# Candidate mutations in a minibinder against an Lrp/AsnC family transcriptional regulator

## The target, its site and the starting design

The target is an Lrp/AsnC family transcriptional regulator from Candidatus Bathyarchaeota archaeon, and the sequence used here may be only one domain of it. Proteins of this family are DNA-binding regulators found widely in bacteria and archaea.

Target sequence: MLEHFLSFLCSNQQISRSEGNCLEAYILLNAEPGRIWEVAEATLKIEGVKKAHAVAGQFDAVVYVEFPKMEDLGKIIEKIQHLKGVRGTQTLIAIPPTIRK

The site combines two surfaces. One is a helical stretch running from target Met70 to His82, with Leu73 and Gly74 in its first half and Glu78 and Gln81 further along. The other is a strand from target Arg87 to Ile93, followed by a loop through Ala94, Ile95 and Pro96. Target Leu23, on another strand, also belongs to the site. The surface is therefore mostly greasy around Met70 and Ile93, and more polar around Glu78, Gln81 and His82.

The binder is a minibinder of 86 residues.

Starting design: DGLEKVKEIVKEFEDYVKKEGYDNVSVELTIDPEGTIIIRFRFRLTKDREKNREVLNKIMSYMERLMKVLLEQGLPFVIILDVKSQ

Modelled complex:
């Protein structure tokens, strides 16, 4: 439904741009052993990164980001990939909330 | 109809990758048994940082185009981008 277009509509002024970011994504990353916390802290300095958590499992950290446009996501991913100790990322784009029926 | 548009966009990206001769970039479109459209981009960075940025920007552009169509058509989907360092 129309909420599926929130990310697109936000970039077209359907949601106030001056008040915040409309798109969300989760970036799962792997880091060199011994650098997990260092990497997680470094991601928090990147514009758009709202939370970072070290996790146990296949990935070493999860980073939650908010951004106004897809090109901004690309910049965030690039910055994370160039942090010392980052081996790789997998990005999952959040789908906007659906209308309750 | 919407699926055909999605397939066209994916093919366009595949043609771009082939034309540029990239062996470190790919896209895969699959549909699971429940009808969910799964689009996975894979990108392994090279030593050419400027080229890496160009490719990543291209991927972002295609992901946005795909997402727009999928959302407009109400199709169930997952879009994934895997990036690996060298």
């Amino acid at each position: 439904m129309l909420e599926h277009f929130l990310s697109f509509l936000c970039s077209n002024q359907q949601i106030s741009r001056s008040e915040g970011n409309c798109l969300e994504a989760y970036i799962l990353l792997n880091a060199e052993p011994g650098r997990i916390w260092e990497v997680a802290e470094a991601t928090l300095k990147i514009e758009g990164v709202k939370k970072a958590h070290a996790v146990a499992g296949q990935f070493d950290a999860v980073v939650y980001v908010e951004f106004p446009k897809m090109e901004d996501l690309g910049k965030i991913i690039e910055k994370i990939q160039h942090l010392k100790g980052v081996r790789g990322t997998q990005t999952l784009i959040a789908i906007p909330p659906t209308i309750r029926k | 109809d919407g699926l055909e548009k999605v397939k066209e966009i994916v093919k366009e990206f595949e043609d771009y990758v082939k034309k540029e001769g990239y062996d470190n970039v790919s896209v895969e479109l699959t549909i699971d048994p429940e009808g969910t459209i799964i689009i996975r981009f894979r990108f392994r960075l090279t030593k050419d940082r400027e080229k890496n940025r160009e490719v990543l920007n291209k991927i972002m552009s295609y992901m946005e185009r795909l997402m727009k169509v999928l959302l407009e058509q109400g199709l169930p989907f997952v879009i994934i981008l895997d990036v690996k360092s060298q």

Two of its segments carry the modelled interface. Its helix 2 lies against the target helix: binder Met60 packs on target Met70, Leu73 and Gly74, while binder Arg53 forms a salt bridge with target Glu78. Its strand 3 pairs with the target strand, through backbone hydrogen bonds from binder Leu81 to target Thr91 and from binder Val83 to target Thr89. Binder Asp82 adds a hydrogen bond to target Gln90, and binder Ser85 one to target Gln81.

Structures and binding effects alike are computed: they are presumably reasonable guesses from a structure prediction model, and nothing here is measured. Each candidate carries one mutation made on the reference, the best design so far, and replaces it only if its predicted binding is better. The starting design is the first reference.

## E64V

The first candidate replaces a charged side chain on helix 2 with a small greasy one. In the reference, binder Glu64 packs against target Met70.

Predicted affinity falls sharply, and the reference stands. The model no longer places the binder with any confidence, so the new contacts of Val64 cannot be read. One possible reason is the loss of the carboxylate, since valine can offer neither its charge nor its hydrogen bonding.

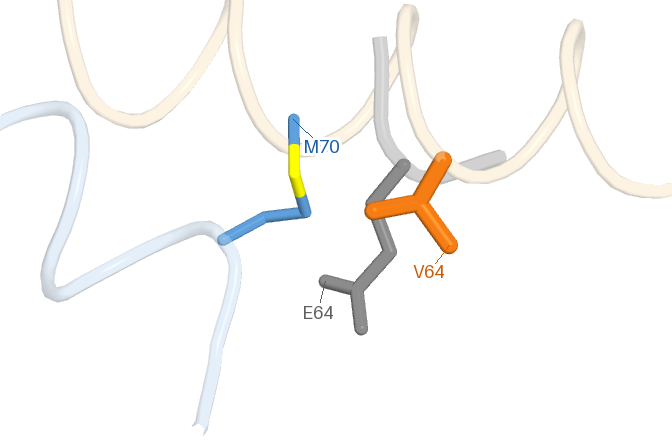
Close-up of E64V with target Met70 drawn; the old side chain is gray, the new one orange and the target's residue blue. These views use one predicted model apiece and draw its polar contacts as dashes; the text follows the consensus of the predictions, so the two can differ.

## M63F

Binder Met63 sits one position earlier on helix 2, where it packs on target Met70 and Ile93. This mutation exchanges its flexible chain for a rigid aromatic ring.

The candidate ranks lower than the reference, which is kept. Phe63 still packs on target Met70 and Ile93, so the contacts themselves do not explain the drop. The stiffer ring may simply fit less well than methionine among these greasy neighbors.

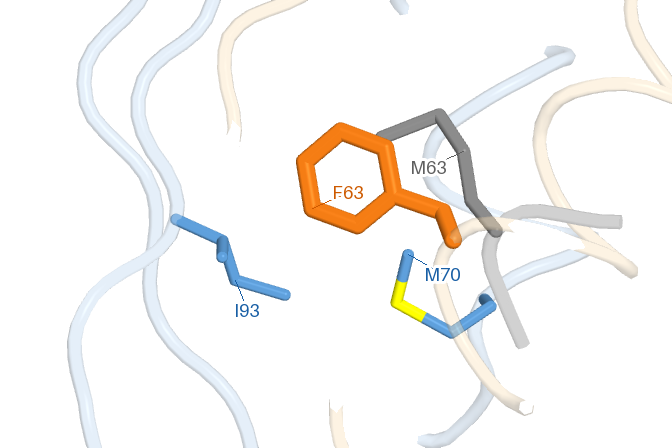
Close-up of M63F, with target Met70 and Ile93 drawn.

## L81Q

Binder Leu81 lies in the middle of strand 3, and its backbone is hydrogen-bonded to the backbone of target Thr91. The mutation puts a polar amide in place of the greasy side chain.

The calculation strongly disfavors this candidate, and the reference does not change. No reliable placement is predicted, so it is unclear whether the strand pairing survives. Because the mutation alters only the side chain, the likeliest culprit is the polarity of glutamine where leucine had been.

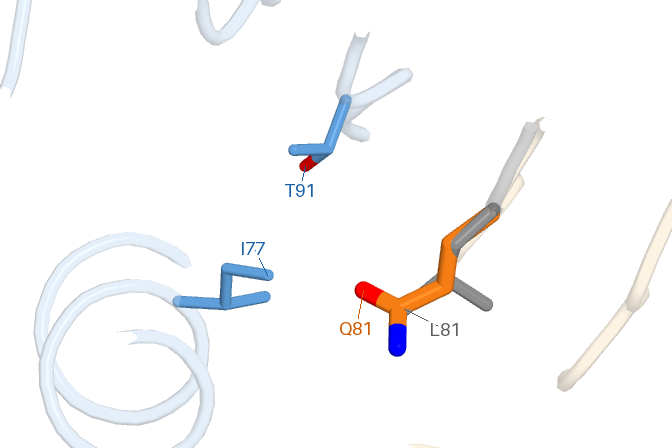
Close-up of L81Q, with target Ile77 and Thr91 drawn.

## M60N

Binder Met60 occupies the center of the helix 2 contact, packed on target Met70, Leu73 and Gly74. Asparagine is shorter and polar.

By the model, this candidate is far less likely to bind, and the reference is retained. The predicted pose is too uncertain for any contact of Asn60 to be trusted. A plausible reading is that a short amide cannot replace the greasy packing methionine gives against target Met70 and Leu73.

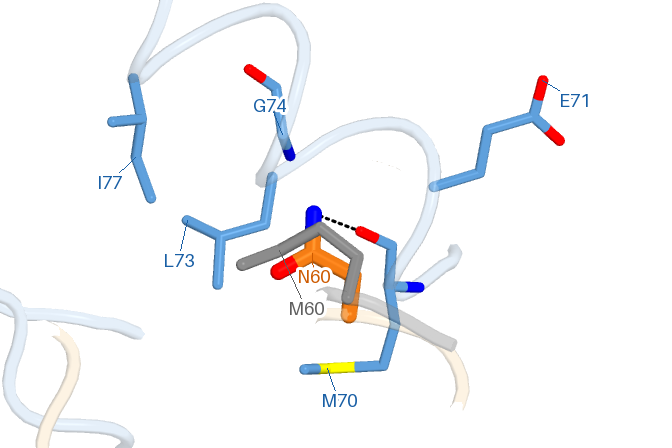
Close-up of M60N, with target Met70, Glu71, Leu73, Gly74 and Ile77 drawn.

## L56S

One helical turn before Met60, binder Leu56 packs against target Glu78. The mutation cuts this side chain down to a small hydroxyl.

Predicted affinity falls, though less severely than for M60N, and the reference remains in place. Ser56 makes no lasting contact with the target, and the nearby binder Arg53 no longer packs on target Glu78. Serine is probably too small to fill the space leucine held.

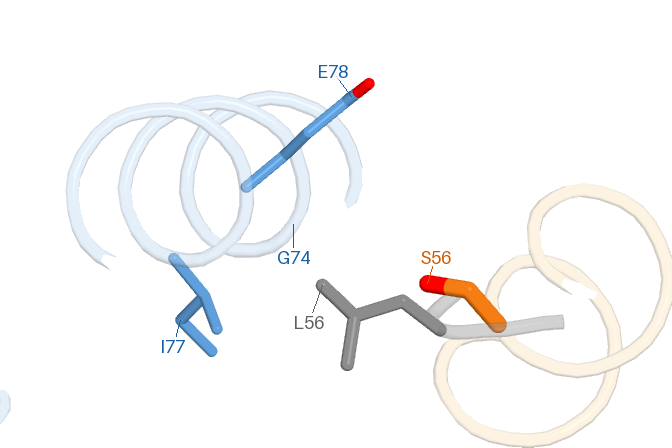
Close-up of L56S, with target Gly74, Ile77 and Glu78 drawn.

## L71A

Binder Leu71 is near the end of helix 2 and has no steady contact with the target in the reference. Alanine removes most of its side chain.

The candidate ranks level with the reference, which is not replaced. Ala71 makes no steady target contact either. With nothing at the interface to lose, trimming the side chain would be expected to matter little.

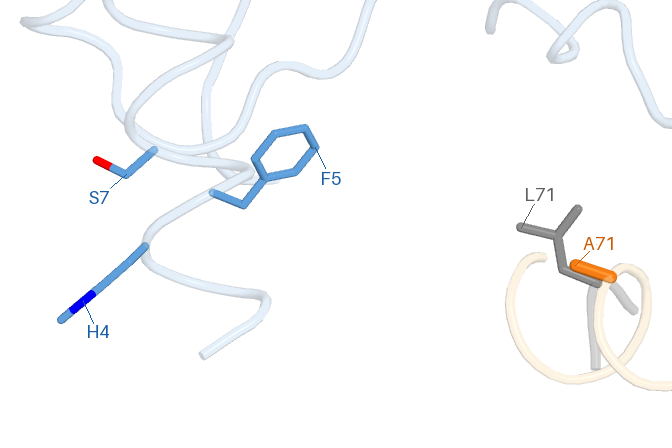
Close-up of L71A, with target His4, Phe5 and Ser7 drawn.

## M60E

This candidate returns to binder Met60 and its packing on target Met70, Leu73 and Gly74, now with a negatively charged glutamate.

The predicted loss is again large, and the reference is unchanged. As with asparagine, the model settles on no dependable pose. Glutamate is closer to methionine in length than asparagine is, so length alone seems an insufficient explanation; polarity is the feature the two failed replacements share.

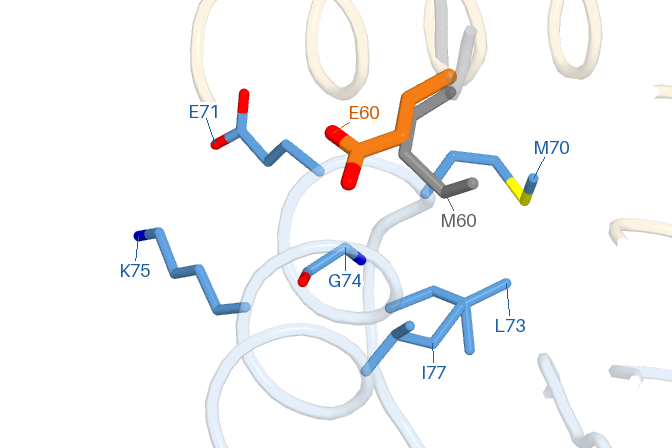
Close-up of M60E, with target Met70, Glu71, Leu73, Gly74, Lys75 and Ile77 drawn.

## V83P

Binder Val83, on strand 3, packs on target Gln81 and pairs backbone to backbone with target Thr89. The mutation introduces proline, whose ring closes back onto its own backbone.

Binding is heavily disfavored by the calculation, and the reference holds. The placement is not confident enough to show what Pro83 touches. Proline lacks the backbone hydrogen that strands commonly use in pairing, which probably makes it a poor guest here.

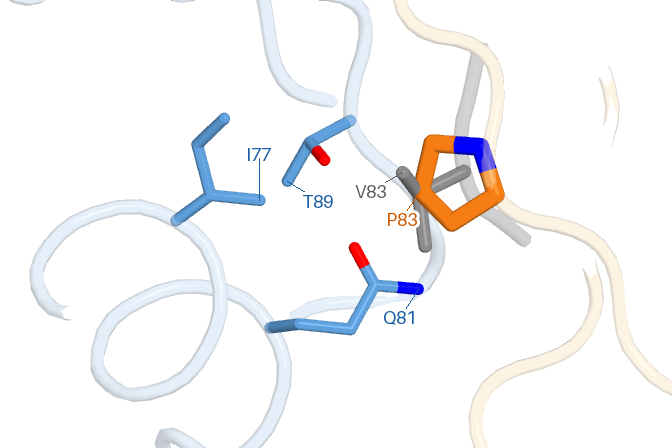
Close-up of V83P, with target Ile77, Gln81 and Thr89 drawn.

## L45M

Binder Leu45 is in a loop and only grazes target Gln81. Methionine is similarly greasy but longer and more flexible.

This candidate ranks higher than the reference and takes its place. Met45 now packs on both target Glu78 and target Gln81, while the side chain of binder Ser85 gives up its hydrogen bond to the backbone of target Arg87. Methionine's extra reach may account for the gain, with its new packing outweighing the lost bond.

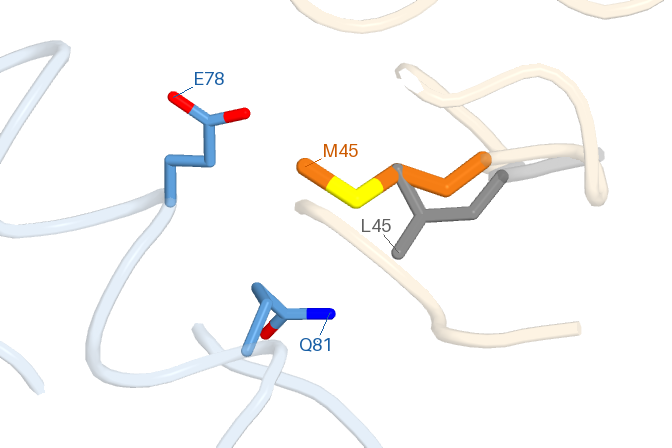
Close-up of L45M, with target Glu78 and Gln81 drawn.

## K84Q

The reference now carries Met45. Near the end of strand 3, binder Lys84 makes light contact with target Gln81, Arg87 and Gly88. Glutamine keeps a polar side chain but drops the positive charge.

Predicted affinity is essentially unchanged, so the reference with Met45 continues. Gln84 brushes the same three target residues. Elsewhere, binder Leu56 gains packing on target Gly74 and Ile77, and the hydrogen bond from Ser85 to the backbone of target Arg87 returns, yet these additions bring no clear predicted benefit. The charge at position 84 appears to count for little.

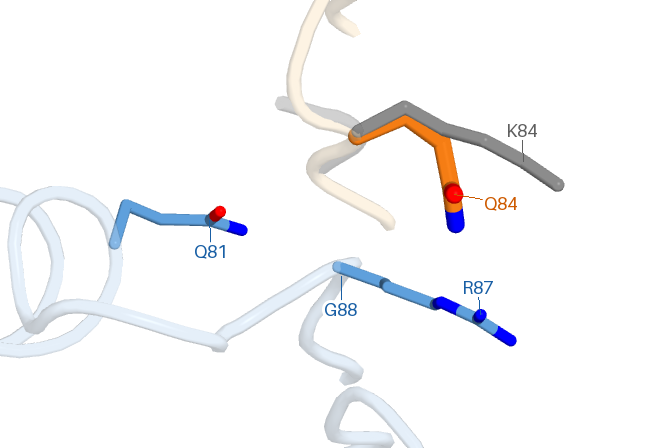
Close-up of K84Q, with the old binder laid onto the new pose and target Gln81, Arg87 and Gly88 drawn.

## I79L

Binder Ile79, on strand 3, lightly touches target Thr91, Leu92 and Ile93. Leucine has the same number of atoms, with its branch one carbon further out.

The model rates this candidate more likely to bind, and it becomes the reference, now carrying Met45 and Leu79. The direct contacts of Leu79 are as light as before; the listed change is elsewhere, where binder Leu56 now packs on target Gly74 too. The contacts therefore give only a thin explanation, though the shifted branch may suit the greasy surroundings slightly better.

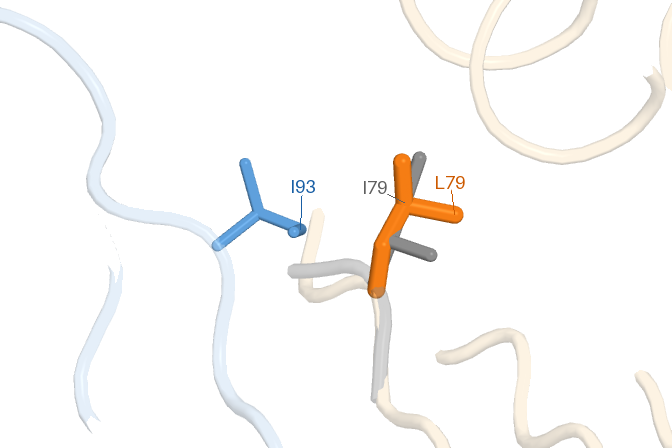
Close-up of I79L, with target Ile93 drawn.

## T36I

Binder Thr36 lies on strand 2 and has no steady contact with the target. The mutation replaces its hydroxyl-bearing side chain with a larger, wholly greasy one.

There is no meaningful predicted change, and the reference stays as it is. Ile36 makes no steady contact either, which fits a position that contributes little directly to the interface.

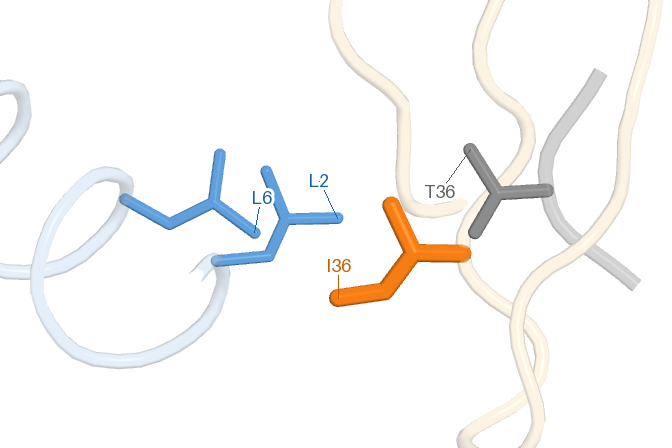
Close-up of T36I, with target Leu2 and Leu6 drawn.

## K18R

Binder Lys18 is on helix 1, with no steady target contact. Arginine preserves the positive charge in a bulkier form.

The calculation neither favors nor disfavors the swap, and the reference is kept. Arg18 also lacks a steady contact with the target. Both the retained charge and the absence of a partner are consistent with so small an effect.

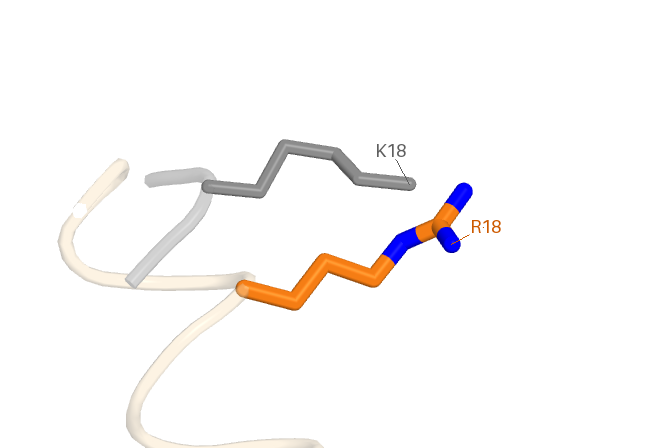
Close-up of K18R, with no target residue close enough to be drawn.

## E50K

Binder Glu50 is on helix 2 but makes no steady contact with the target. Lysine reverses its charge.

The candidate and the reference rank about equally, so the reference is not replaced. Lys50 finds no steady target partner. Even a reversed charge seems to matter little here, presumably because no target residue engages it.

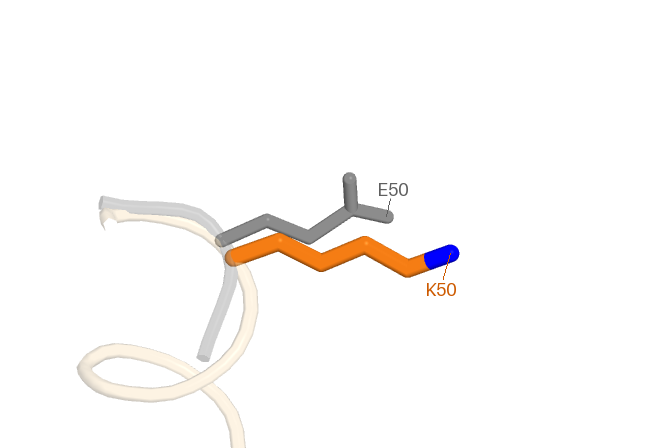
Close-up of E50K, with no target residue close enough to be drawn.

## L81Q on the reference with Met45 and Leu79

The mutation of binder Leu81 to glutamine is examined again, now beside Met45 and Leu79. As before, the reference residue pairs through its backbone with target Thr91.

Predicted affinity drops steeply once more, and the reference survives unchanged. This time the contact is readable: Gln81 keeps the backbone hydrogen bond to target Thr91. Loss of that pairing therefore cannot explain this result, and the listed contacts offer no other cause. The polar side chain remains the natural suspect, as an inference only.

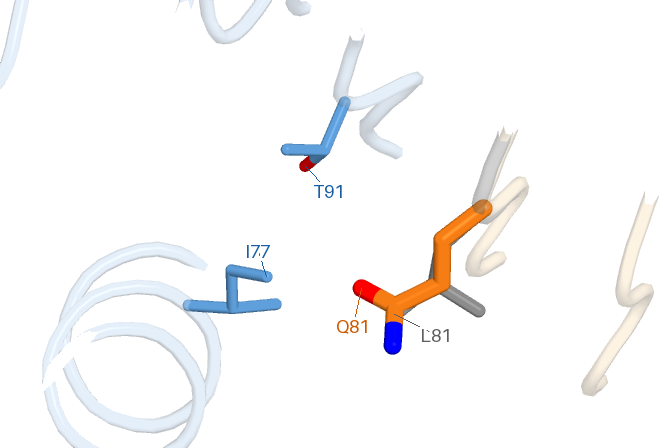
Close-up of L81Q on the later reference, with target Ile77 and Thr91 drawn.

## M67Y

Binder Met67, toward the end of helix 2, only skims target Met70 and Ile93 in the current reference. Tyrosine brings a broad aromatic ring with a hydroxyl at its tip.

This candidate is favored by the calculation and becomes the reference, joining Tyr67 to Met45 and Leu79. Tyr67 packs on target Leu23, Met70, Ile93 and Pro96, and the side chain of binder Glu64 gains a hydrogen bond to the backbone of target Met70. The larger ring probably helps by covering more of this greasy patch.

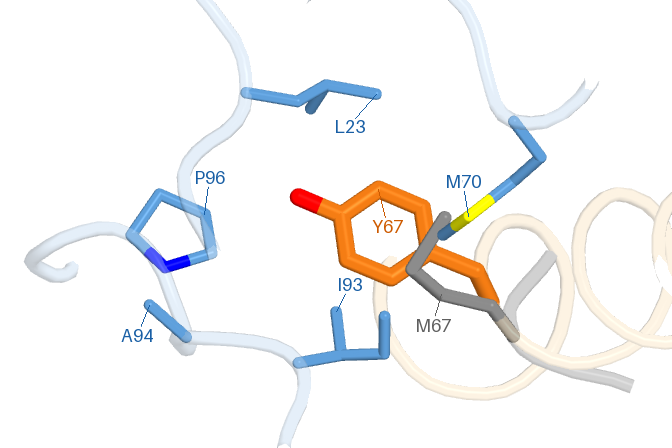
Close-up of M67Y, with target Leu23, Met70, Ile93, Ala94 and Pro96 drawn.

## K84L

Binder Lys84 still touches target Gln81, Arg87 and Gly88 only lightly. Here leucine removes both charge and polarity.

The predicted ranking barely moves, leaving the reference with its three mutations. Leu84 rests just as lightly on the same target residues. Together with K84Q, this suggests that the side chain at position 84 has little influence on the predicted binding.

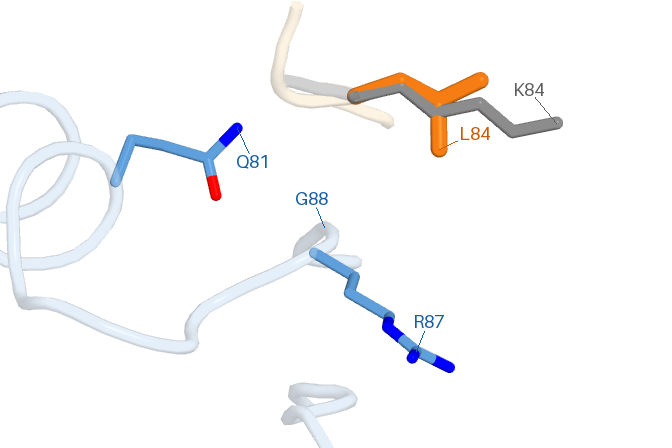
Close-up of K84L, with target Gln81, Arg87 and Gly88 drawn.

## L71I

Binder Leu71, which has no steady partner in the starting design, packs on target Pro96 in the present reference. Isoleucine is equally greasy, with its branch nearer the backbone.

The outcome is a near tie, and the reference carries on. Ile71 keeps the packing on target Pro96 and adds target Ile99, but the extra contact earns no clear predicted advantage. The similar size and greasiness of the two side chains may explain why they are nearly interchangeable.

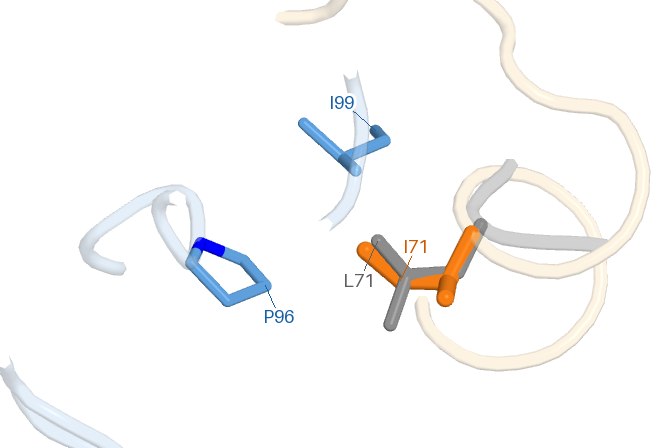
Close-up of L71I, with target Pro96 and Ile99 drawn.

## V83Y

Binder Val83 packs on target Gln81 and pairs with the backbone of target Thr89. Tyrosine is a much larger, aromatic replacement.

The model judges this candidate less likely to bind, so the reference is retained. Tyr83 keeps both contacts, adds packing on target Ile77 and gains a hydrogen bond from its own backbone to target Gln81. Binder Met45 also reaches target His82, Arg49 forms a salt bridge with target Glu78, and Met60 packs on target Ile77. Against these gains, binder Met63 loses its packing on target Ile93. The contact list, longer on balance, does not account for the decline; the bulk of tyrosine may force an unfavorable adjustment.

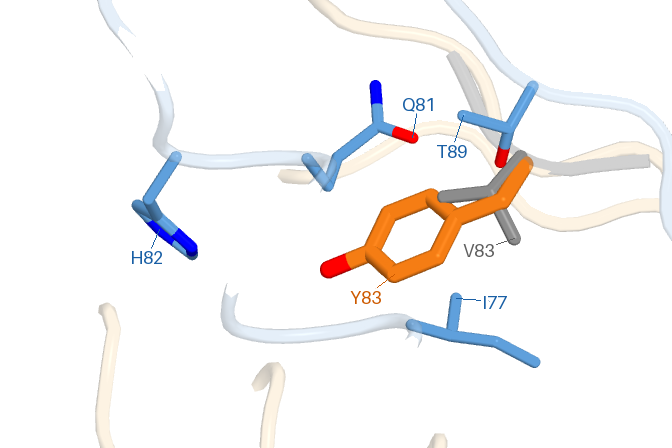
Close-up of V83Y, with target Ile77, Gln81, His82 and Thr89 drawn.

## The final design

The best design by prediction is the reference carrying L45M, I79L and M67Y. It ranks far higher than the starting design, and its modelled interface is confident.

Final design: DGLEKVKEIVKEFEDYVKKEGYDNVSVELTIDPEGTIIIRFRFRMTKDREKNREVLNKIMSYMERLYKVLLEQGLPFVLILDVKSQ

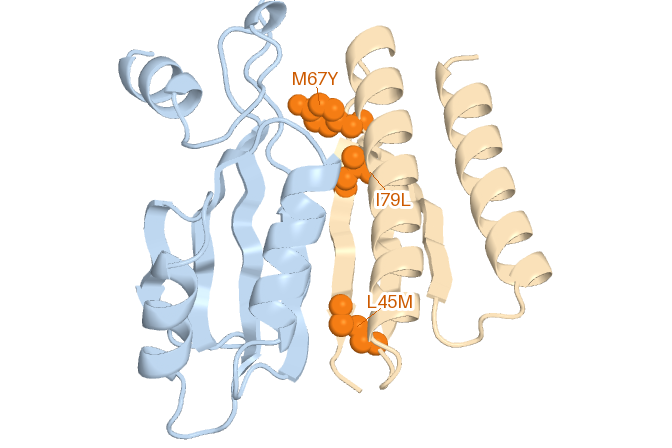
The whole final complex, with the target pale blue, the binder pale orange and the side chains that differ from the start shown as orange spheres.

## What this target wants from a binder

The predictions favor a binder that covers the target helix with a mostly greasy helix of its own and pairs a strand with the target strand from Arg87 to Ile93. On the binder helix, position 60 is the most clearly defined: methionine packs on target Met70, Leu73 and Gly74, and both polar replacements fare far worse. Position 56 favors leucine over serine, and position 63 favors methionine over phenylalanine, even though the ring keeps the same contacts.

An aromatic side chain is not unwelcome everywhere. At position 67, tyrosine is favored over methionine, covering target Leu23, Met70, Ile93 and Pro96. Beside it, glutamate at position 64 seems worth keeping: valine is strongly disfavored, and the final model shows the glutamate hydrogen-bonded to the backbone of target Met70.

Along the binder strand, the predictions favor leucine at 79 and 81 and valine at 83. Glutamine at 81 is strongly disfavored on both references tested, even when the backbone pairing is intact. At 83, proline is strongly disfavored and tyrosine plainly so, which argues for a modest side chain that leaves strand pairing possible. In the loop, a longer greasy residue at 45, such as methionine, is favored for its packing near target Gln81.

Several polar contacts persist in the final model but are never tested by mutation: the salt bridge from binder Arg53 to target Glu78, and the hydrogen bonds from binder Asp82 to target Gln90 and from binder Ser85 to target Gln81. Keeping them is a reasonable precaution rather than a demonstrated need. Positions 18, 36, 50, 71 and 84 tolerate the changes tried, so they offer freedom for other design goals but little expected gain in affinity.

The main things to avoid are polar groups at positions 60 and 81, proline in the pairing strand, and the assumption that more contacts mean better binding. V83Y gains several and still ranks lower, whereas I79L ranks higher with hardly any change in its own.